Designing a Minibinder for a Campylobacterota DUF3368 Protein

The starting design is a 66-residue, three-helix minibinder that lies against a DUF3368 domain-containing protein from Campylobacterota. All structures and outcomes here are model predictions, and none has been checked by experiment.

Target sequence: MNIVISDTTALIILAKSDKLVLLSNLFEKVFIPQAVENELNFKDDIVKYRVKKFDKIEVKNISDTKTLNRIKKLNIDKGEIEAITLAIELELKLIIDERKGRIIAINQGLEVVGVLGILVENYRQDYISFEEAHYYFNLFKKSGLRVSNKLEEIIIRKLHDVKVGNF

Starting binder: MTREEKILEVLDFLLDISPSREGWYSTSEAREILQELVKDGEIDEDEAEEIFEKFQAYLRRIRRRR

The two are predicted to dock like this:
């Protein structure tokens, strides 16, 4: 069973762009801690509505209070603290897009992926075409994805040139 | 952008775009991207080497679980 933990930012981007289905292509279940659920429900908006309709998200409570207390001391927000803690406890990959949180997660030994990585993997596994990947990338930028102009040029070219699973 | 910020931005990018279908991340793809960035003046050779070392360290950590 392919299960992942998620922080808030990637879910907001996917919900705003109406592409939460990209998670379904890769994962059978997405666990979120309570702090992330609270953040997703903070506004009564399209993010809240689409996340509630998406059937792969489940709230998972932290039971490892020792790890929680250790991670809590790091200078990151509550959603990141809980998401990193839960990923450590369950030994699962973590979806996290915020740079400081990603580095902390990597230093804790976690495997990480961001919304860009979710997009690329959907393309590499042939769930979406090049044209879809390019279009979704542009939707993600409108929904909060940040990437430098040079790195954007590189990813678009690589998506065009790369064949999923065969090259 | 500071040197450290550049290194982390490029590392984050490499981590997202270089997954392995066989369960291993490809270092050759990462090397090609870094060489392109050096050629284009986005990073220098010392920055590219530091990024590559961090990328390889991440991969070694992930691979020992498999």
């Amino acid at each position: 069973m392919n299960i992942v933990i998620s922080d808030t930012t990637a879910l907001i981007i996917l919900a705003k762009s109406d592409k939460l289905v990209l998670l379904s292509n890769l994962f059978e279940k997405v666990f979120i801690p309570q702090a992330v659920e609270n953040e997703l429900n903070f506004k009564d908006d399209i993010v809240k509505y689409r996340v509630k309709k998406f059937d792969k998200i489940e709230v998972k409570n932290i039971s490892d209070t020792k790890t929680l207390n250790r991670i809590k001391k790091l200078n990151i927000d509550k959603g990141e603290i809980e998401a990193i803690t839960l990923a450590i406890e369950l030994e699962l990959k973590l979806i996290i897009d915020e740079r400081k949180g990603r580095i902390i997660a990597i230093n804790q030994g976690l495997e990480v992926v961001g919304v860009l990585g979710i997009l690329v993997e959907n393309y590499r596994q042939d769930y979406i075409s090049f044209e879809e990947a390019h279009y979704y990338f542009n939707l993600f930028k409108k929904s909060g994805l940040r990437v430098s102009n040079k790195l954007e040029e590189i990813i678009i070219r690589k998506l065009h040139d790369v064949k999923v699973g065969n090259f | 952008m500071t040197r450290e910020e550049k290194i982390l931005e490029v590392l984050d990018f490499l981590l997202d775009i270089s997954p392995s279908r066989e369960g291993w991340y490809s270092t050759s793809e990462a090397r090609e991207i870094l060489q392109e960035l050096v050629k284009d003046g986005e990073i220098d050779e010392d920055e590219a080497e530091e990024i590559f070392e961090k990328f390889q360290a991440y991969l070694r950590r992930i691979r020992r679980r498999r």

Residues numbered up to 66 below belong to the binder, and all higher numbers belong to the target. Helix 1 sets F13 against the target's hydrophobic L116, L151, I154 and I155, while D12 and D16 form salt bridges with R102. Helix 2 rests I33 and L37 on I154 and offers acidic side chains to K150, R157 and K158. Helix 3 reaches I106, E111 and V112, mainly through Y58.

What happens when F13L and E36D are made together? Computed binding goes down. In helix 1, leucine keeps L151 and I155 but loses L116 and I154. In helix 2, the shorter aspartate gives up the salt bridges to K150 and R157, and the binder shifts position. Either loss could be responsible.

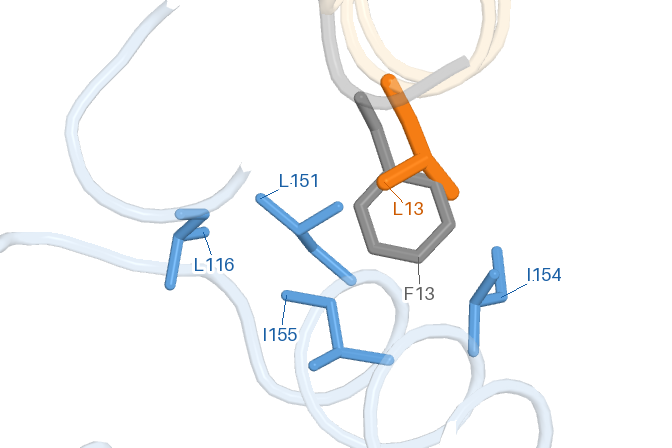
F13L beside target residues L116, L151, I154 and I155, with the old side chain gray, the new one orange and the target's residues blue. Here and below, any dashes link polar atoms that lie close in one sampled model; the description keeps to bonds found in a majority of the models.

How does the starting design respond to E42D with I62L? Again, computed binding falls. D42, in a loop, gains a salt bridge to K150, and L62 in helix 3 adds L110 to its contact with E111. Elsewhere, D12 loses its bridge to R99 and Y58 its packing on E111, which may outweigh the gains.

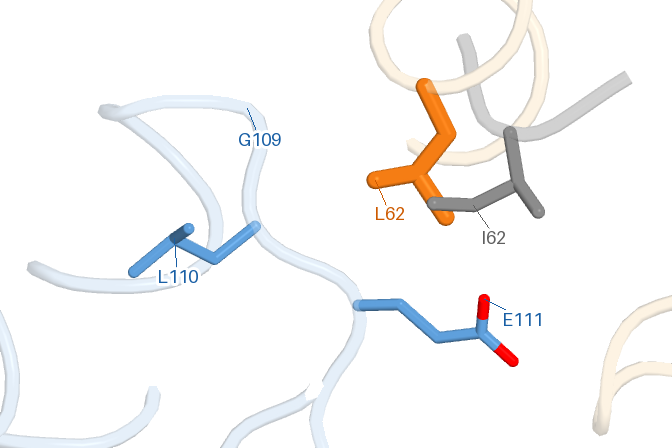
I62L near the target's G109, L110 and E111.

What about F13V with L15I, both in helix 1? Computed binding goes up, and this variant becomes the best design so far. Valine lets go of I154 but holds L116, L151 and I155, so the patch evidently does not require an aromatic ring. I15, like the leucine before it, only grazes the target. D16 gains a hydrogen bond to the G117 backbone, although it also sits near the like-charged D97. The credit cannot be divided between the replacements.

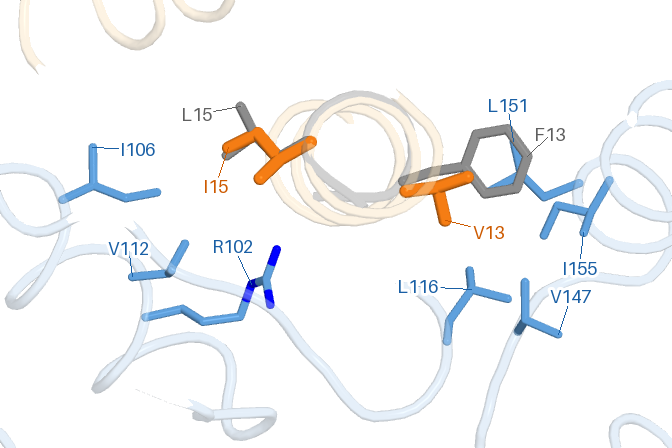
F13V and L15I with target residues including R102, I106, L116, L151 and I155.

What does D12A do to this new design? It raises computed binding and is carried forward. Alanine gives up the salt bridge and backbone hydrogen bond to R102 but still packs against it, and D16 is no longer close to D97. Perhaps a small, neutral residue, well suited to a helix, relieves crowding among the acids here.

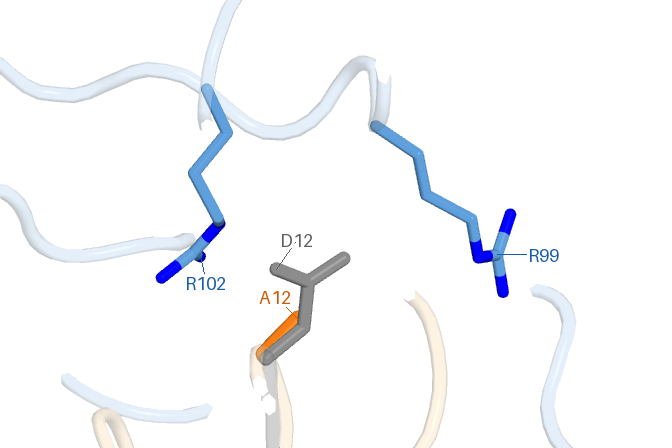
D12A beside the target's R99 and R102.

Does the charge reversal R21E matter? Computed binding hardly moves, so R21 stays. Neither side chain makes a lasting target contact from this loop position, which probably explains the indifference.

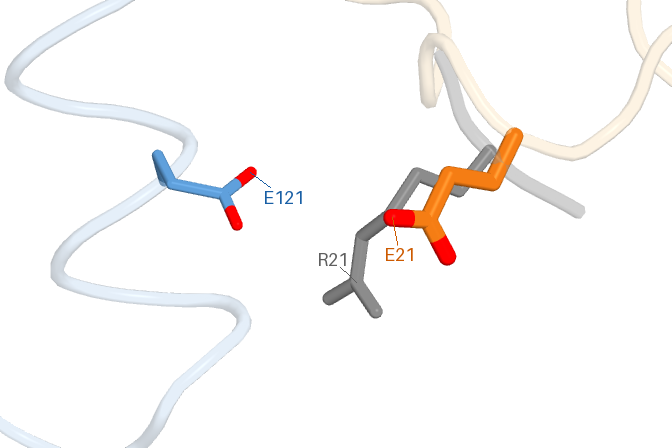
R21E and the target's E121.

How do I17E and E42Y fare? Computed binding drops sharply, and the model cannot place the binder with confidence. I17, at the end of helix 1, had packed on L116, and E42 on K150. Putting a charge beside a hydrophobic surface is a plausible cause, though the tyrosine may contribute.

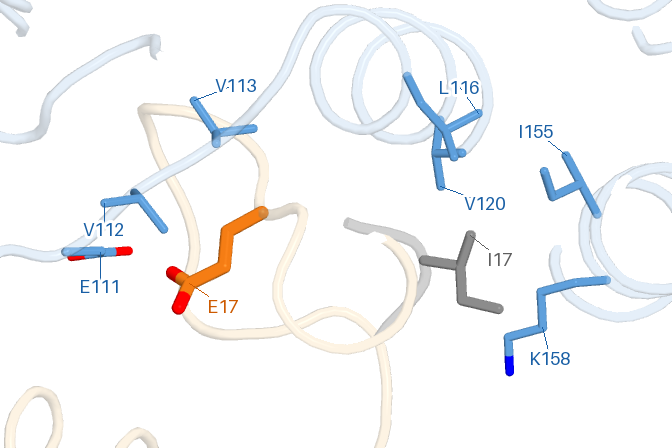
I17E, laid onto the earlier design's pose, near target residues including L116, V120 and I155.

What follows from D16E with E29K? Computed binding goes down. The longer E16 keeps the R102 salt bridge and the hydrogen bonds to the G114 and G117 backbone, but neighboring V13 loses L116. In helix 2, K29 trades the salt bridge with K158 for contact with F167. Both the extra length and the reversed charge are suspects.

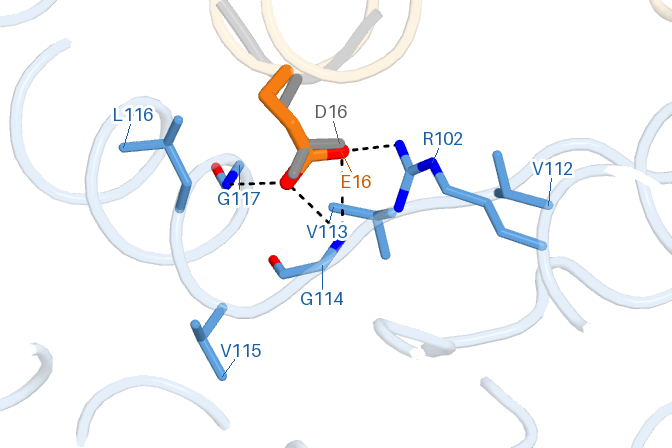
D16E among target residues including R102, G114, L116 and G117.

And if E9D is paired with I62N? Computed binding is about level, and neither is kept. In helix 1, D9 retains the R99 salt bridge but no longer reaches L151 or the S148 backbone. N62 adds a hydrogen bond to the E111 backbone, and E5 gains a bridge to R99, so gains and losses may cancel.

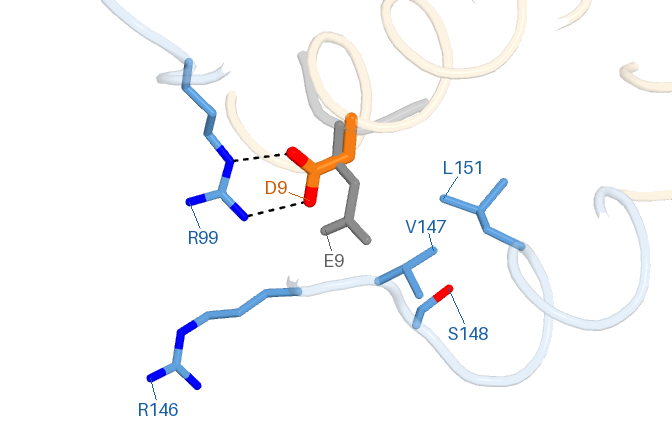
E9D with target residues including R99, S148 and L151.

What is the effect of I15K with D16L? There is a large fall in computed binding, with no reliable placement of the binder. Leucine cannot supply aspartate's salt bridge or side-chain hydrogen bonds. Lysine, replacing a residue that only brushed the target, brings a positive charge toward R102. Either could disrupt this site.

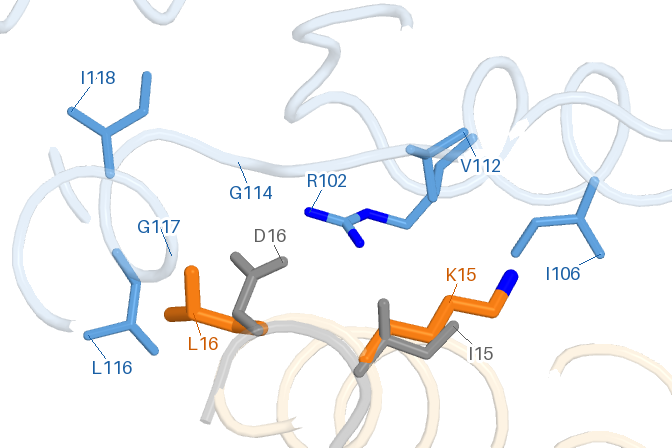
I15K and D16L, laid onto the earlier design's pose, near target residues including R102, I106, G114 and G117.

What does R61H change in helix 3? Computed binding stays much the same, and the replacement is set aside. In the best design so far, R61 only skims I106 and N107, so histidine's lack of a persistent contact seems to cost little.

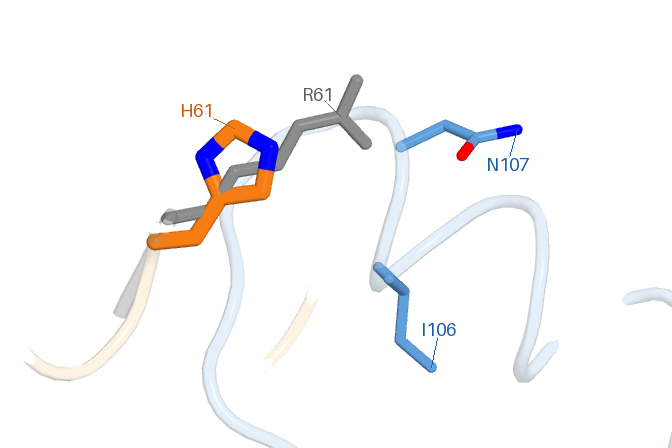
R61H near the target's I106 and N107.

How about R61T together with E42D? This also leaves computed binding essentially unchanged and is not adopted. Threonine finds a contact with G109, and D42 lies against K150 as glutamate did. Both positions appear to have some latitude.

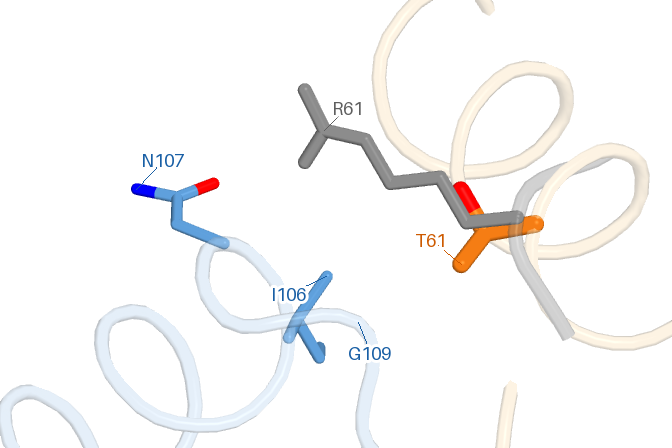
R61T with the target's I106, N107 and G109.

What if E42D is combined with D16E instead? Computed binding declines. D42 now only brushes K150, while E16 again keeps its polar contacts and V13 again loses L116. Since E42D was tolerated alongside R61T, suspicion falls on D16E: an extra methylene may hold helix 1 slightly out of place.

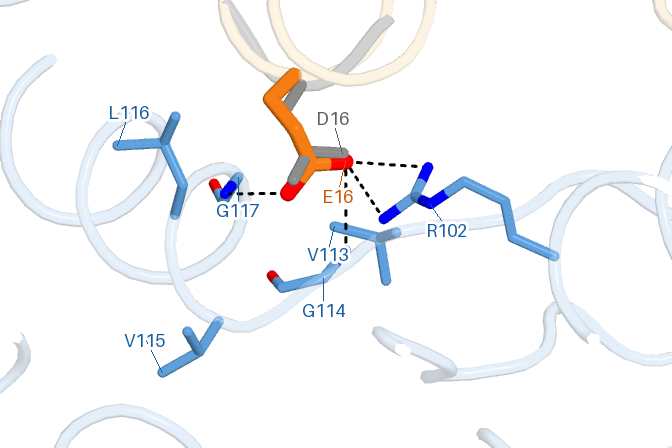
D16E with target residues including R102, V113, G114, L116 and G117.

Where do E9Y and A12D lead? Computed binding goes down steeply. Tyrosine keeps L151 and the hydrogen bond to S148 but cannot form a salt bridge with R99. D12 recovers its bridge to R102, and D16 is once more close to D97. Undoing the helpful D12A probably explains part of the fall, and the bulky, uncharged tyrosine may add to it.

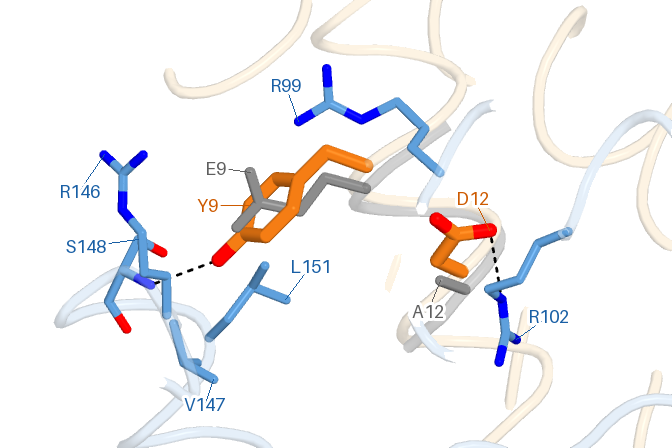
E9Y and A12D beside target residues including R99, R102, S148 and L151.

What comes of E5Q with I17D? Computed binding falls a long way, and the binder's position becomes uncertain. E5, early in helix 1, had only a glancing contact with R99, whereas I17 rested on L116. As with I17E, an acid at position 17 is the likelier cause, though neither was tried alone.

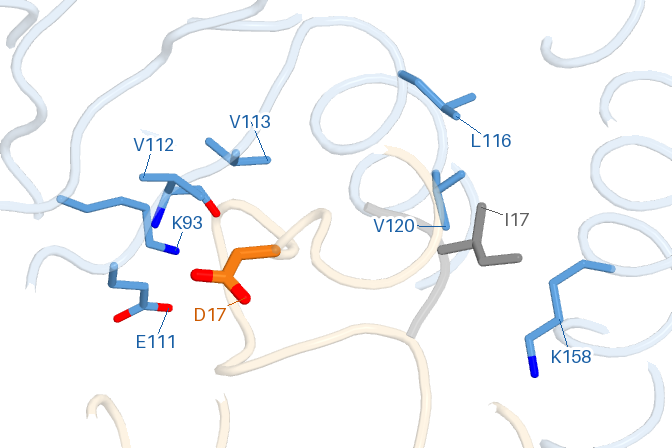
I17D, laid onto the earlier design's pose, near target residues including L116, V120 and K158.

Does I62M make a difference? Computed binding holds steady, and isoleucine remains. Methionine lies against E111 just as isoleucine does, suggesting that this edge of the interface is not very selective about shape.

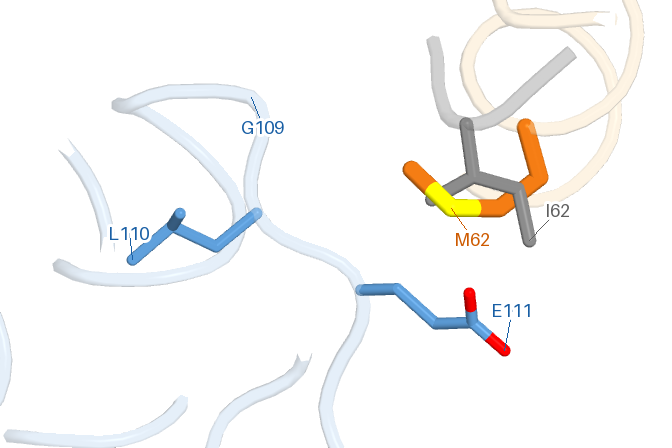
I62M beside the target's G109, L110 and E111.

What does L37Y do in helix 2? It sends computed binding far down. Tyrosine keeps I154 and adds K150, but in helix 1, E9 loses S148 and L151, and L8 loses R99. The larger ring seems to gain its contact by disturbing the neighboring helix.

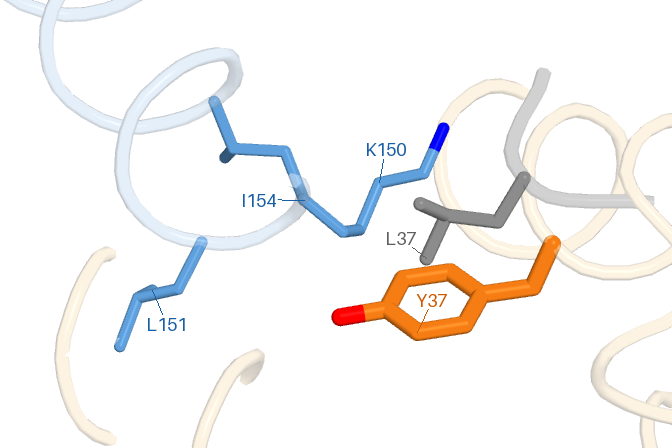
L37Y with the target's K150, L151 and I154.

How is I17P received? Computed binding drops heavily. Proline touches V120 instead of L116, while V13 also loses L116 and D16 no longer packs on G117. Proline lacks a backbone NH and restricts the chain, so it probably distorts the end of helix 1.

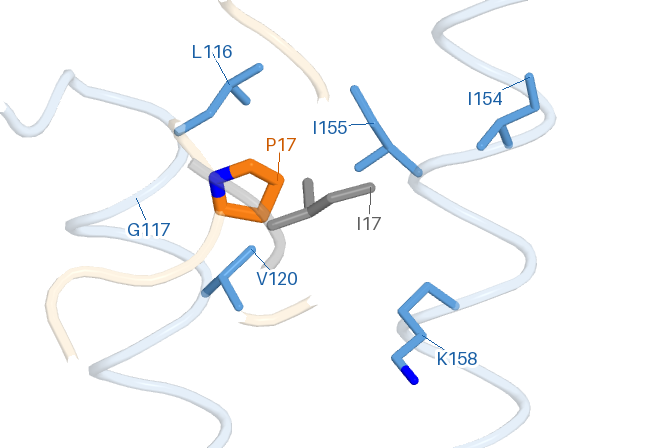
I17P among target residues including L116, G117 and V120.

What happens with D16S alone? The result is a large decrease in computed binding. The R102 salt bridge and the hydrogen bond to G114 vanish, and serine is left with a backbone-to-backbone hydrogen bond to G117. Taken with the glutamate and leucine variants, this suggests that the site needs both aspartate's charge and its length.

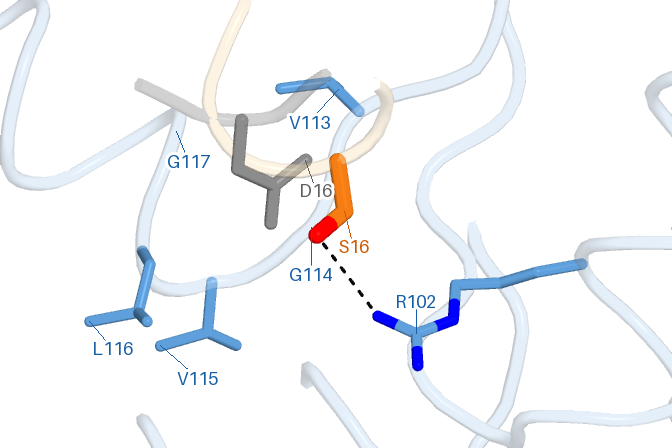
D16S with target residues including R102, G114, L116 and G117.

What do I17L and S18Y do together? Computed binding goes up, and both are kept. L17 no longer packs on L116, but its backbone hydrogen-bonds to R124. In the following loop, Y18 lightly touches K158 where serine had no lasting contact, and E32 gains a salt bridge to K158. Leucine preserves a hydrophobic, helix-friendly residue at position 17, but these modest contact changes do not show which replacement helps.

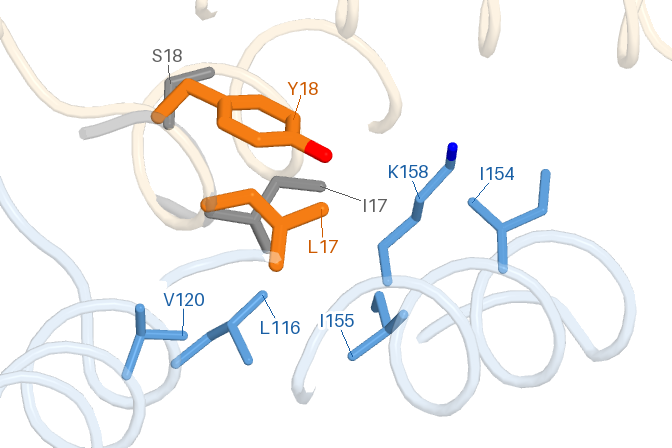
I17L and S18Y near target residues including L116, V120, I155 and K158.

This last variant is the best overall. It carries D12A, F13V, L15I, I17L and S18Y, its computed binding is far above that of the starting design, and its interface is predicted with confidence.

Final binder: MTREEKILEVLAVLIDLYPSREGWYSTSEAREILQELVKDGEIDEDEAEEIFEKFQAYLRRIRRRR

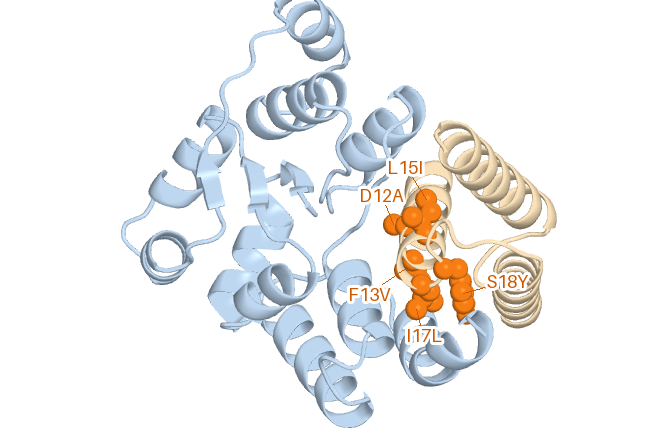
The whole final complex, with the target pale blue, the binder pale orange and the side chains that differ from the start as orange spheres.

For this target, the predictions favor an interface centered on helix 1. Position 16 needs aspartate to pair with R102 and hydrogen-bond to the G114 and G117 backbone. Around it, the best design has small, neutral alanine at 12, compact valine at 13 against L116, L151 and I155, isoleucine at 15, and hydrophobic leucine at 17 followed by tyrosine. I33 and L37 cover I154, while acids at 9, 29, 32 and 36 meet R99, K158 and R157. Y58 lies on I106, E111 and V112, though it was never varied. Positions 21, 61 and 62 appear more forgiving.

The predictions argue against replacing D16, putting an acid or proline at 17, restoring the acid at 12, or enlarging L37 to tyrosine. Across these variants, an added contact or salt bridge is no guarantee of better computed binding, especially when it unsettles the fit of helix 1.